The binder, a nanobody, covers a patch of helices and neighbouring strands on a Nocardioides thioesterase, where acidic side chains lie among aromatic and aliphatic ones. All structures and outcomes here are computed, not measured, and real binding may differ.

Target: MSRAPSVTDLRALPASYTTEVTADLVDANGHLNVRHHVALHDEAGWAFFADLGFTPERIEEGRHNFFDLEHHVRYLAEARLGERLSVRHRLVARTSKALHLVSYLVNDSTDAVASTLEVVTLMVDLDTRRPVDHTAEEAAVLDARLAADRALGWDAGLSGVLGLRPARP

Starting nanobody: QVQLVESGGGLVQAGGSLRLSCTASGRTDGIRRFAWFRQAPGKEREFLATVGGLTGLAYYMDSVKGRFTISRDKGKNTVYLQMDSLKPEDTAVYYCTARERNGGIRRYWGQGTQVTVSS

Folding the sequences together gives this model.
């Protein structure tokens, strides 16, 4: 398992979402609850994909949507009430139907990576509930972002246990 | 399962305002997004706005942007639609929906609440 990227490296990615830790997100110790780490990653993913053209109206109008198959989460640093967070995303790989990416929750108040969520997600037709190929337009957008993210040159901090290939030998 | 109950519909004059509420009950911990739709007589159901259950990130169709505001009460699993500057063409049955995590494959619908805007 690779180390998480530095905050300096992660800031080369656009912030897909920014927020502040509010009282409803913390546990009794005043720290961001582990379940809210995952929920923030998930909801920030909507903003990331919306910026790529996978907008909420496409989904609400009965189009394709991403269906997560596997998550690998790492909890690396605390986020406390009132601290500022950003979520940044890096695409890693794509097949005709699937996407591998990492979501990074950065604590901008402490300059630390708070958590990472590595995702394998499948495109699904919401009506048939079956896996579908990315359309030509979808593939073009995803491949352009993949190329841009790959060009950054730093290690994505992958788990080594998730991927778009069949199960490990 | 999840049940959604809308309220706040009624009769209002053009230019007036209404606030719709939608309260979710049951196994609500998996809900990630809420949305409002409407359906006028003889028309297809129309998506209006959506809001993130945790982040509060909202999205609006152009037909209602600037007049309608979607919001939520984090502590009560309740979502609101504040409707201002109402027009007769806003007359419809308004439906609340909620979607679970993982892309919203599981969706829940309310029974709807009637809004009538008189000219």
């Amino acid at each position: 398992m690779s180390r998480a990227p530095s905050v300096t490296d992660l800031r080369a990615l656009p912030a897909s979402y920014t927020t502040e830790v509010t009282a409803d997100l913390v546990d009794a110790n005043g720290h961001l609850n582990v379940r809210h780490h995952v929920a923030l990653h998930d909801e920030a993913g909507w903003a990331f994909f919306a910026d790529l053209g996978f907008t909420p109206e496409r989904i609400e109008e009965g189009r394709h949507n991403f269906f997560d198959l596997e998550h690998h989460v790492r909890y690396l640093a605390e986020a406390r009430l009132g601290e500022r967070l950003s979520v940044r995303h890096r695409l890693v790989a794509r097949t005709s139907k699937a996407l591998h990416l990492v979501s990074y929750l950065v604590n901008d108040s402490t300059d630390a990576v708070a958590s990472t969520l590595e995702v394998v997600t499948l495109m699904v037709d919401l009506d048939t509930r079956r896996p579908v190929d990315h359309t030509a337009e979808e593939a073009a957008v995803l491949d352009a972002r993949l190329a841009a993210d790959r060009a950054l040159g730093w290690d994505a901090g992958l788990s080594g246990v998730l991927g778009l290939r069949p199960a490990r030998p | 399962q999840v049940q959604l109950v809308e309220s706040g519909g009624g009769l209002v004059q053009a230019g007036g305002s209404l606030r719709l509420s939608c309260t979710a009950s049951g196994r609500t911990d998996g809900i990630r997004r809420f949305a409002w739709f409407r359906q006028a007589p003889g028309k297809e159901r129309e998506f209006l706005a959506t809001v993130g259950g945790l982040t509060g990130l909202a999205y609006y169709m152009d037909s209602v942007k600037g007049r309608f505001t979607i919001s939520r009460d984090k502590g009560k699993n309740t979502v609101y639609l504040q409707m201002d500057s109402l027009k007769p063409e806003d007359t419809a049955v308004y439906y609340c929906t909620a979607r679970e995590r993982n892309g919203g494959i599981r969706r829940y619908w309310g029974q709807g609440t009637q809004v009538t805007v008189s000219s």

Numbering is sequential along each chain, not by an antibody scheme. Substitutions are always in the binder, and each mutant is built on and compared with the current lead.

## Mutant 1

N102R with G103S is likely to benefit binding relative to the starting design. In CDR3, N102 lies against target F67, whereas R102 reaches along target D42, G45, W46 and F49 and forms a salt bridge with D68. S103 trades glycine's backbone hydrogen bond to target N65 for a hydrogen bond to D68. Both plausibly suit this acidic spot, and both are carried forward.

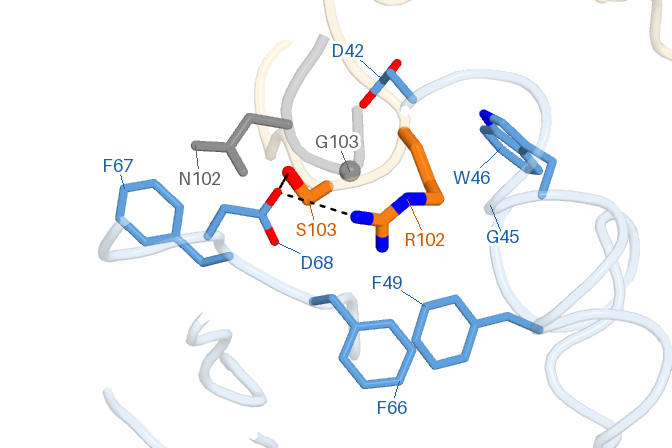
N102R and G103S by target D42, W46 and D68, with the old binder laid onto the new pose (old side chains gray, new orange, target blue). Throughout, dashed lines are the polar contacts of just the one model drawn; only those that persist from model to model count as bonds in the text.

## Mutant 2

The L54W, T55S, Y59L and S103A substitutions sharply reduce predicted affinity. No reliable pose emerges. In the lead, which stays, L54 rests on target L25, A39 and L40, while T55 and S103 hydrogen-bond to target E43 and D68. Alanine loses the hydroxyl at 103, but no single cause is isolated.

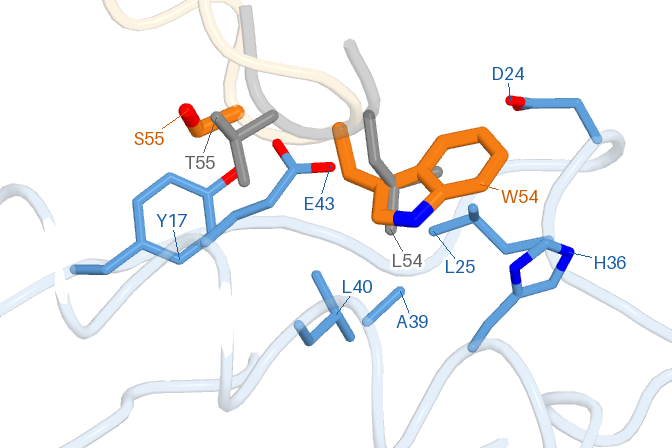
L54W and T55S laid onto the earlier pose, near target Y17, L25 and E43.

## Mutant 3

With R32H, R33F and L57I, the modelled interaction is strongly disfavoured. In CDR1, H32 gives up arginine's salt bridge to target D42, while F33 and I57 broaden their contacts. Framework F47 loses touch with target E60 and E61. These losses may outweigh the added packing, and the lead is unchanged.

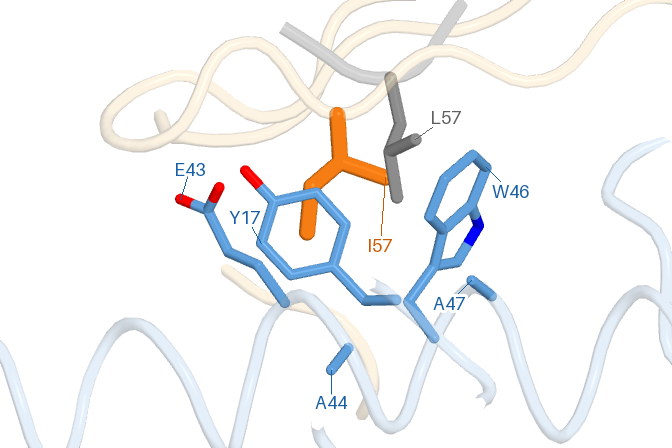
L57I beside target Y17, E43 and A44.

## Mutant 4

For R33Y with Y59L, predicted affinity is far lower than the current lead's. Y33 keeps the contact with target W46 and adds a hydrogen bond to D42, and L59 reaches target W46 and A50. Binder F47 again loses target E60, so the local gains may cost fit elsewhere. Neither substitution is kept.

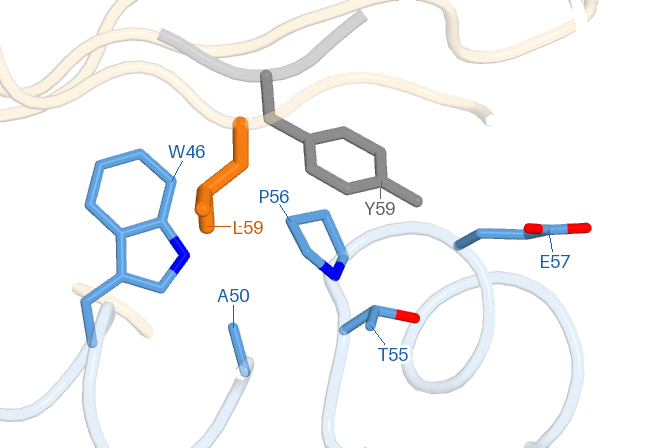
Y59L among target W46, A50 and P56.

## Mutant 5

R33Y with G52H is likely to be very detrimental to binding. The model cannot place this mutant reliably, and it is dropped. In the lead, R33 lies on target W46 and G52 grazes E43, so two rings here might crowd the helix.

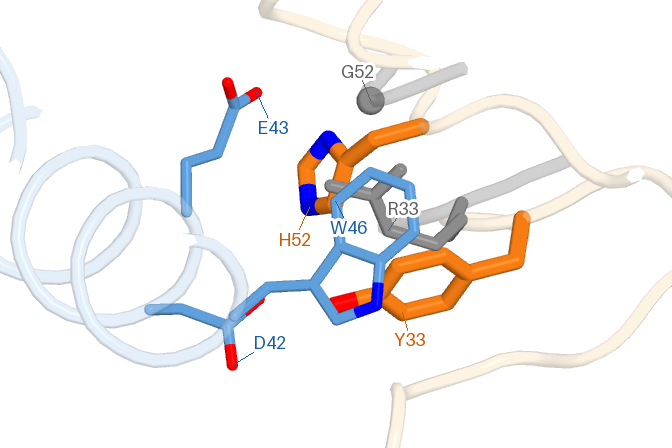
R33Y and G52H with target D42, E43 and W46.

## Mutant 6

Together, R32I, G52T, L54E and L57R greatly reduce predicted affinity. I32 cannot keep the salt bridge to target D42. E54 hydrogen-bonds to target H36 but leaves L25 and L40, putting a carboxylate near E43, probably a poor exchange for leucine. The lead stands.

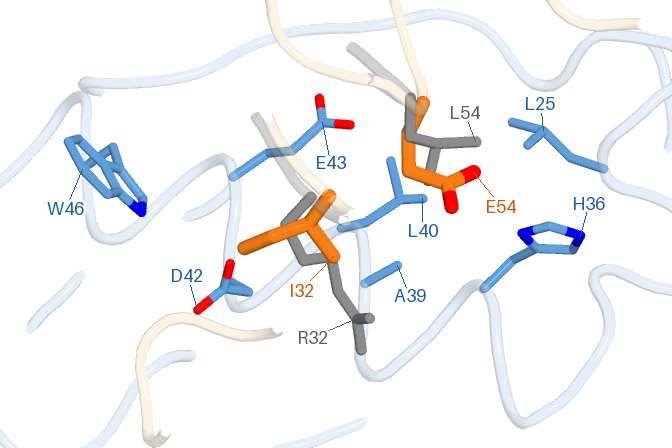
L54E and R32I near target L25, H36, D42 and E43.

## Mutant 7

Under I31L, G53W and L57I, the interaction is predicted to be favoured. Position 31 still has no steady contact, 53 still only brushes target E43, and 57 stays on target Y17. Binder T55 gains a hydrogen bond to Y17, but the contacts otherwise explain little. All three are carried forward.

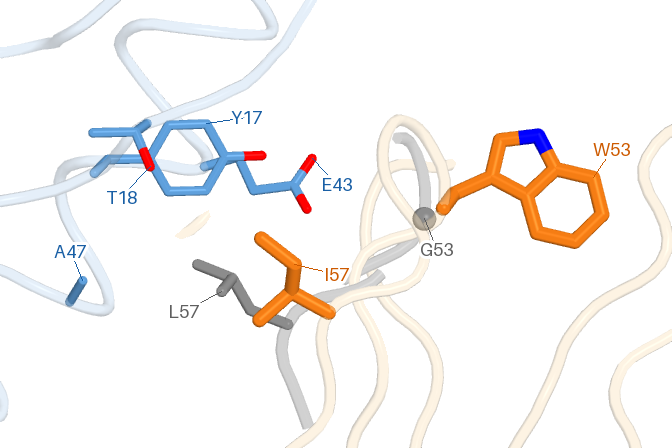
L57I and G53W near target Y17 and E43.

## Mutant 8

For W53E, G56Y, G104Y and R107Y, computed affinity falls far below the current lead's. No dependable pose is found, and the lead stays. G104 hydrogen-bonds through its backbone to target N65 and F66, a close approach that tyrosine may obstruct. R107Y also removes a salt bridge to target E60.

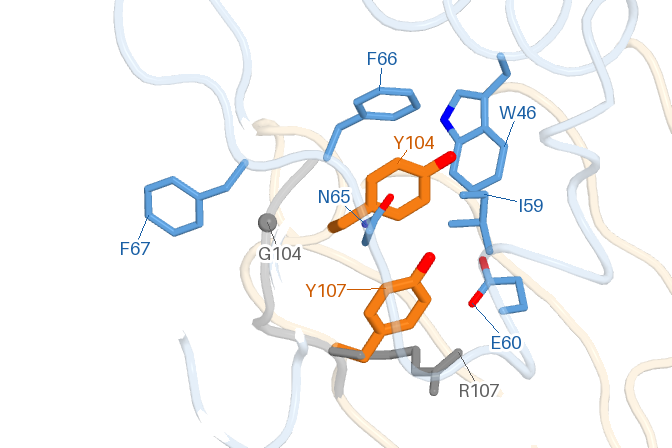
G104Y and R107Y laid onto the earlier pose, by target E60, N65 and F66.

## Mutant 9

R33K, Y59H, R102K and R107G are likely detrimental to binding as a set. The pose shifts, G107 loses the link to target E60, and K102 merely skims target F67 instead of pairing with D68. Charge alone may not replace arginine's flat guanidinium group, though the other substitutions cloud this. None is kept.

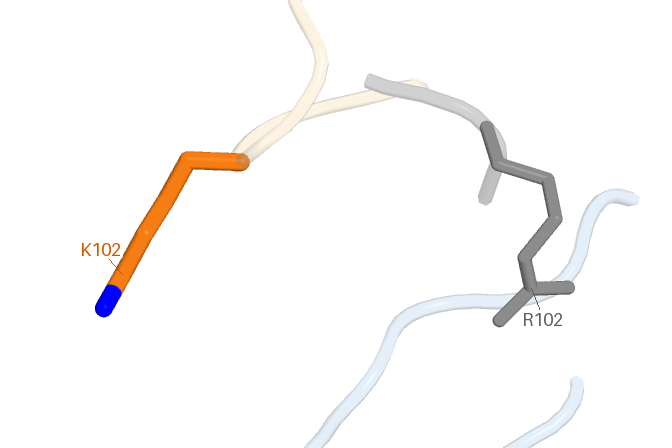
R102K, with the old binder laid onto the new pose.

## Mutant 10

The R102F, S103Y, G104V and R107Y substitutions cut predicted affinity steeply. The binder shifts, and positions 102 to 104 lose all steady contact with the target. Bulky, largely nonpolar side chains apparently cannot replace the polar links to target N65, F66 and D68. The lead remains.

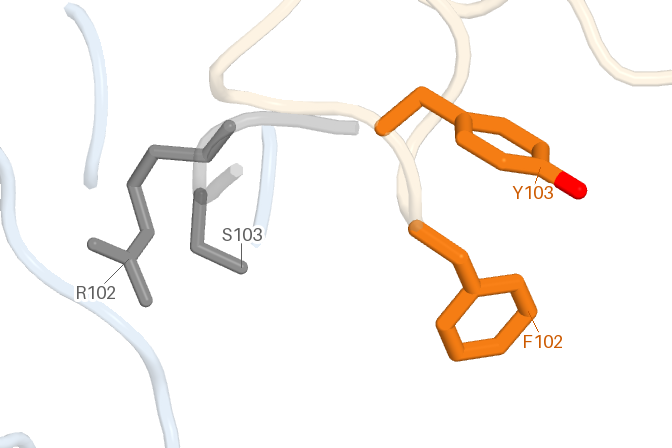
R102F and S103Y, with the old binder laid onto the new pose.

## Mutant 11

With G52A and R101S, the modelled interaction is favoured. Alanine's methyl settles against target E43, which glycine hardly reaches. S101 hydrogen-bonds to target D42, where arginine makes only glancing contact. Small side chains seem to fit close to this helix, and the mutant becomes the current lead.

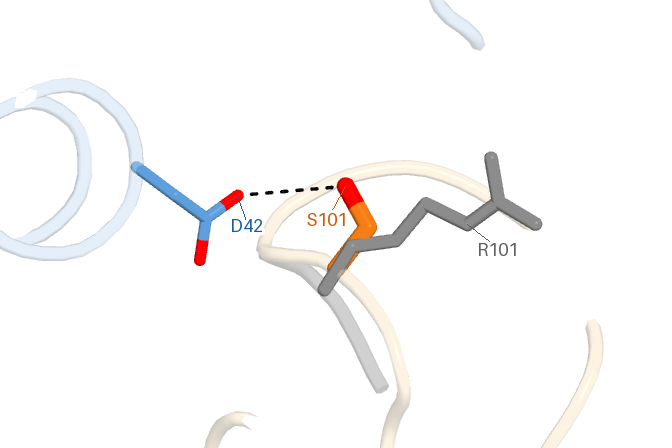
R101S beside target D42.

## Mutant 12

For R32H, R33F, A58K and R106W, predicted affinity is higher than the current lead's. H32 hydrogen-bonds to target E43, and F33 extends from target W46 onto D42 and E43. W106 hydrogen-bonds to target E60, where arginine had no steady contact, while K58 stays clear of the target. All four are kept.

The same CDR1 pair fares poorly in mutant 3, so context appears to matter. One possibility is that binder S101 now satisfies target D42.

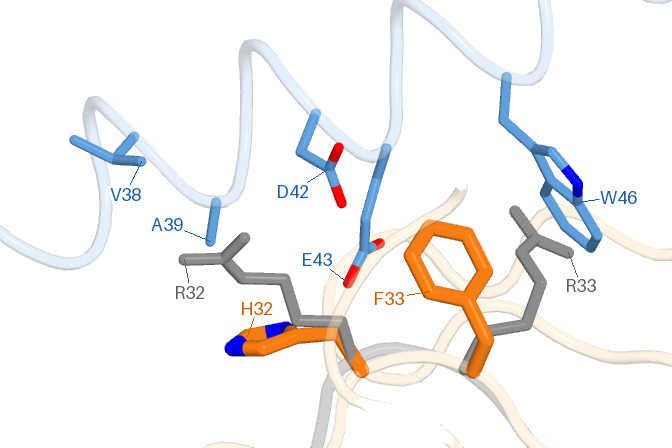
R32H and R33F against target A39, D42, E43 and W46.

## Mutant 13

L54W with I57A is likely about neutral for binding. W54 keeps most of leucine's contacts, losing target L40 but adding D24 and E43, while A57 loses target Y17. Tryptophan therefore seems to fit here, although a gain and a loss could be cancelling. The lead is retained.

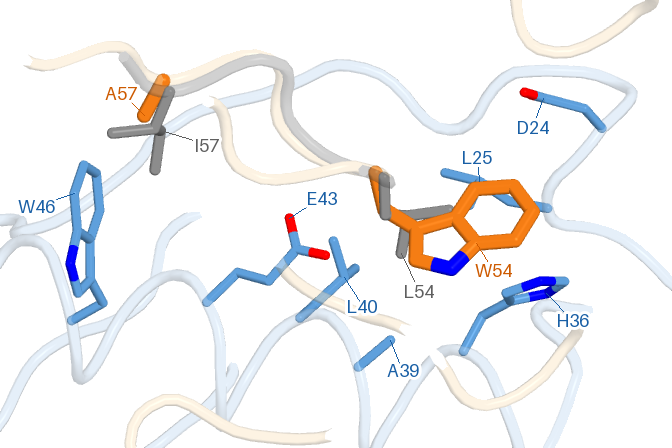
L54W and I57A near target D24, L25, H36 and W46.

## Mutant 14

The I57T and W106E substitutions reduce predicted affinity. T57 keeps target W46 but loses Y17. E106 exchanges the hydrogen bond to target E60 for a salt bridge with R129. Since A57 also loses Y17 without an overall penalty, the new acid near a negative surface is a reasonable suspect. Neither is kept.

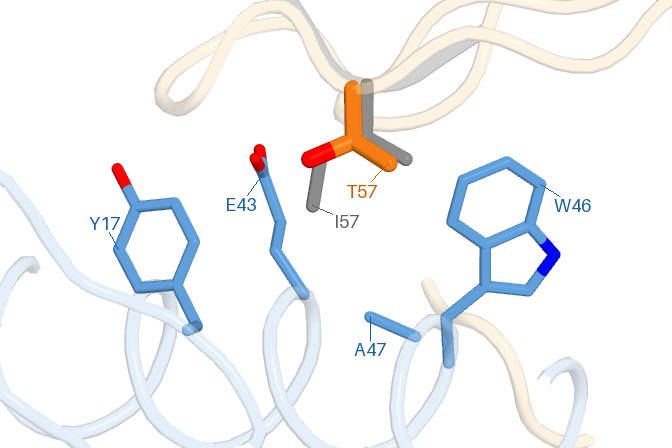
I57T near target Y17 and W46.

## Mutant 15

Under Y59H, R99H and I105L, the interaction is predicted to be strongly disfavoured. H59 keeps target P56 but loses W46 and A50, H99 loses arginine's faint contacts, and L105 moves from target F67 to L126 while keeping R129. Binder A52 and I57 also leave target W46, so poorer burial of that ring may contribute. The lead holds.

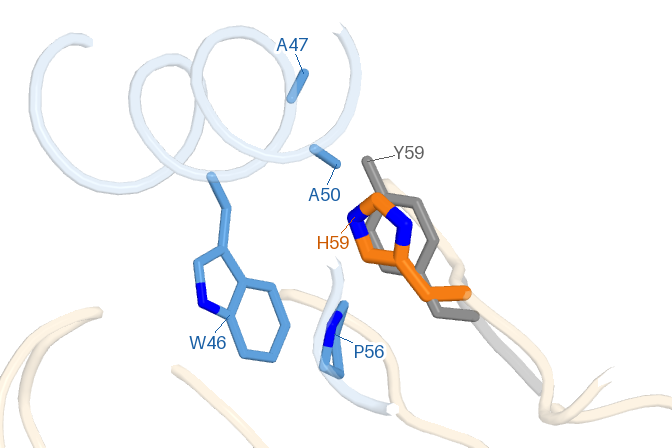
Y59H near target W46, A50 and P56.

## What the target wants

The best design is mutant 12, predicted with a confident interface to bind far better than the start. It carries I31L, R32H, R33F, G52A, G53W, L57I, A58K, R101S, N102R, G103S and R106W.

Final nanobody: QVQLVESGGGLVQAGGSLRLSCTASGRTDGLHFFAWFRQAPGKEREFLATVAWLTGIKYYMDSVKGRFTISRDKGKNTVYLQMDSLKPEDTAVYYCTARESRSGIWRYWGQGTQVTVSS

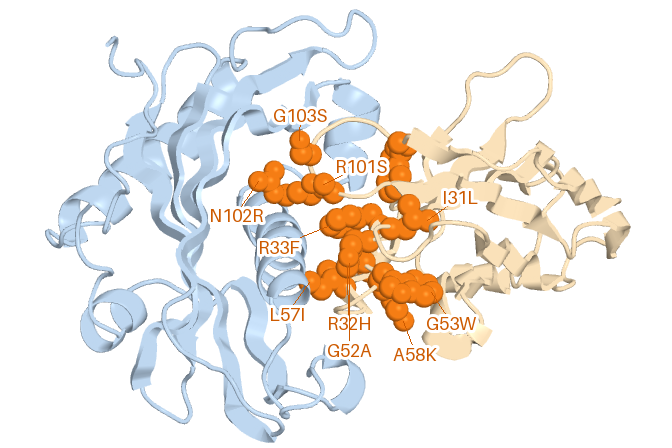
The final complex, target pale blue and binder pale orange, with side chains that differ from the start as orange spheres.

The predictions favour surrounding target W46 with nonpolar surface, supplied by binder F33, A52, I57 and Y59. Position 54 suits a hydrophobic side chain against target L25 and A39. The target's acids suit hydrogen-bond donors: H32 and T55 for E43, S101 for D42, and W106 for E60. In CDR3, the favoured arrangement is R102 bridging target D42 and D68, followed by small S103 and G104 bonding along the target strand.

Mutants that fare worse add acids at 53, 54 or 106, put bulk at 52, 103 or 104, or replace R102 or Y59. Every substitution is tested alongside others, so these preferences are inferences, and a residue rejected in one background may suit another.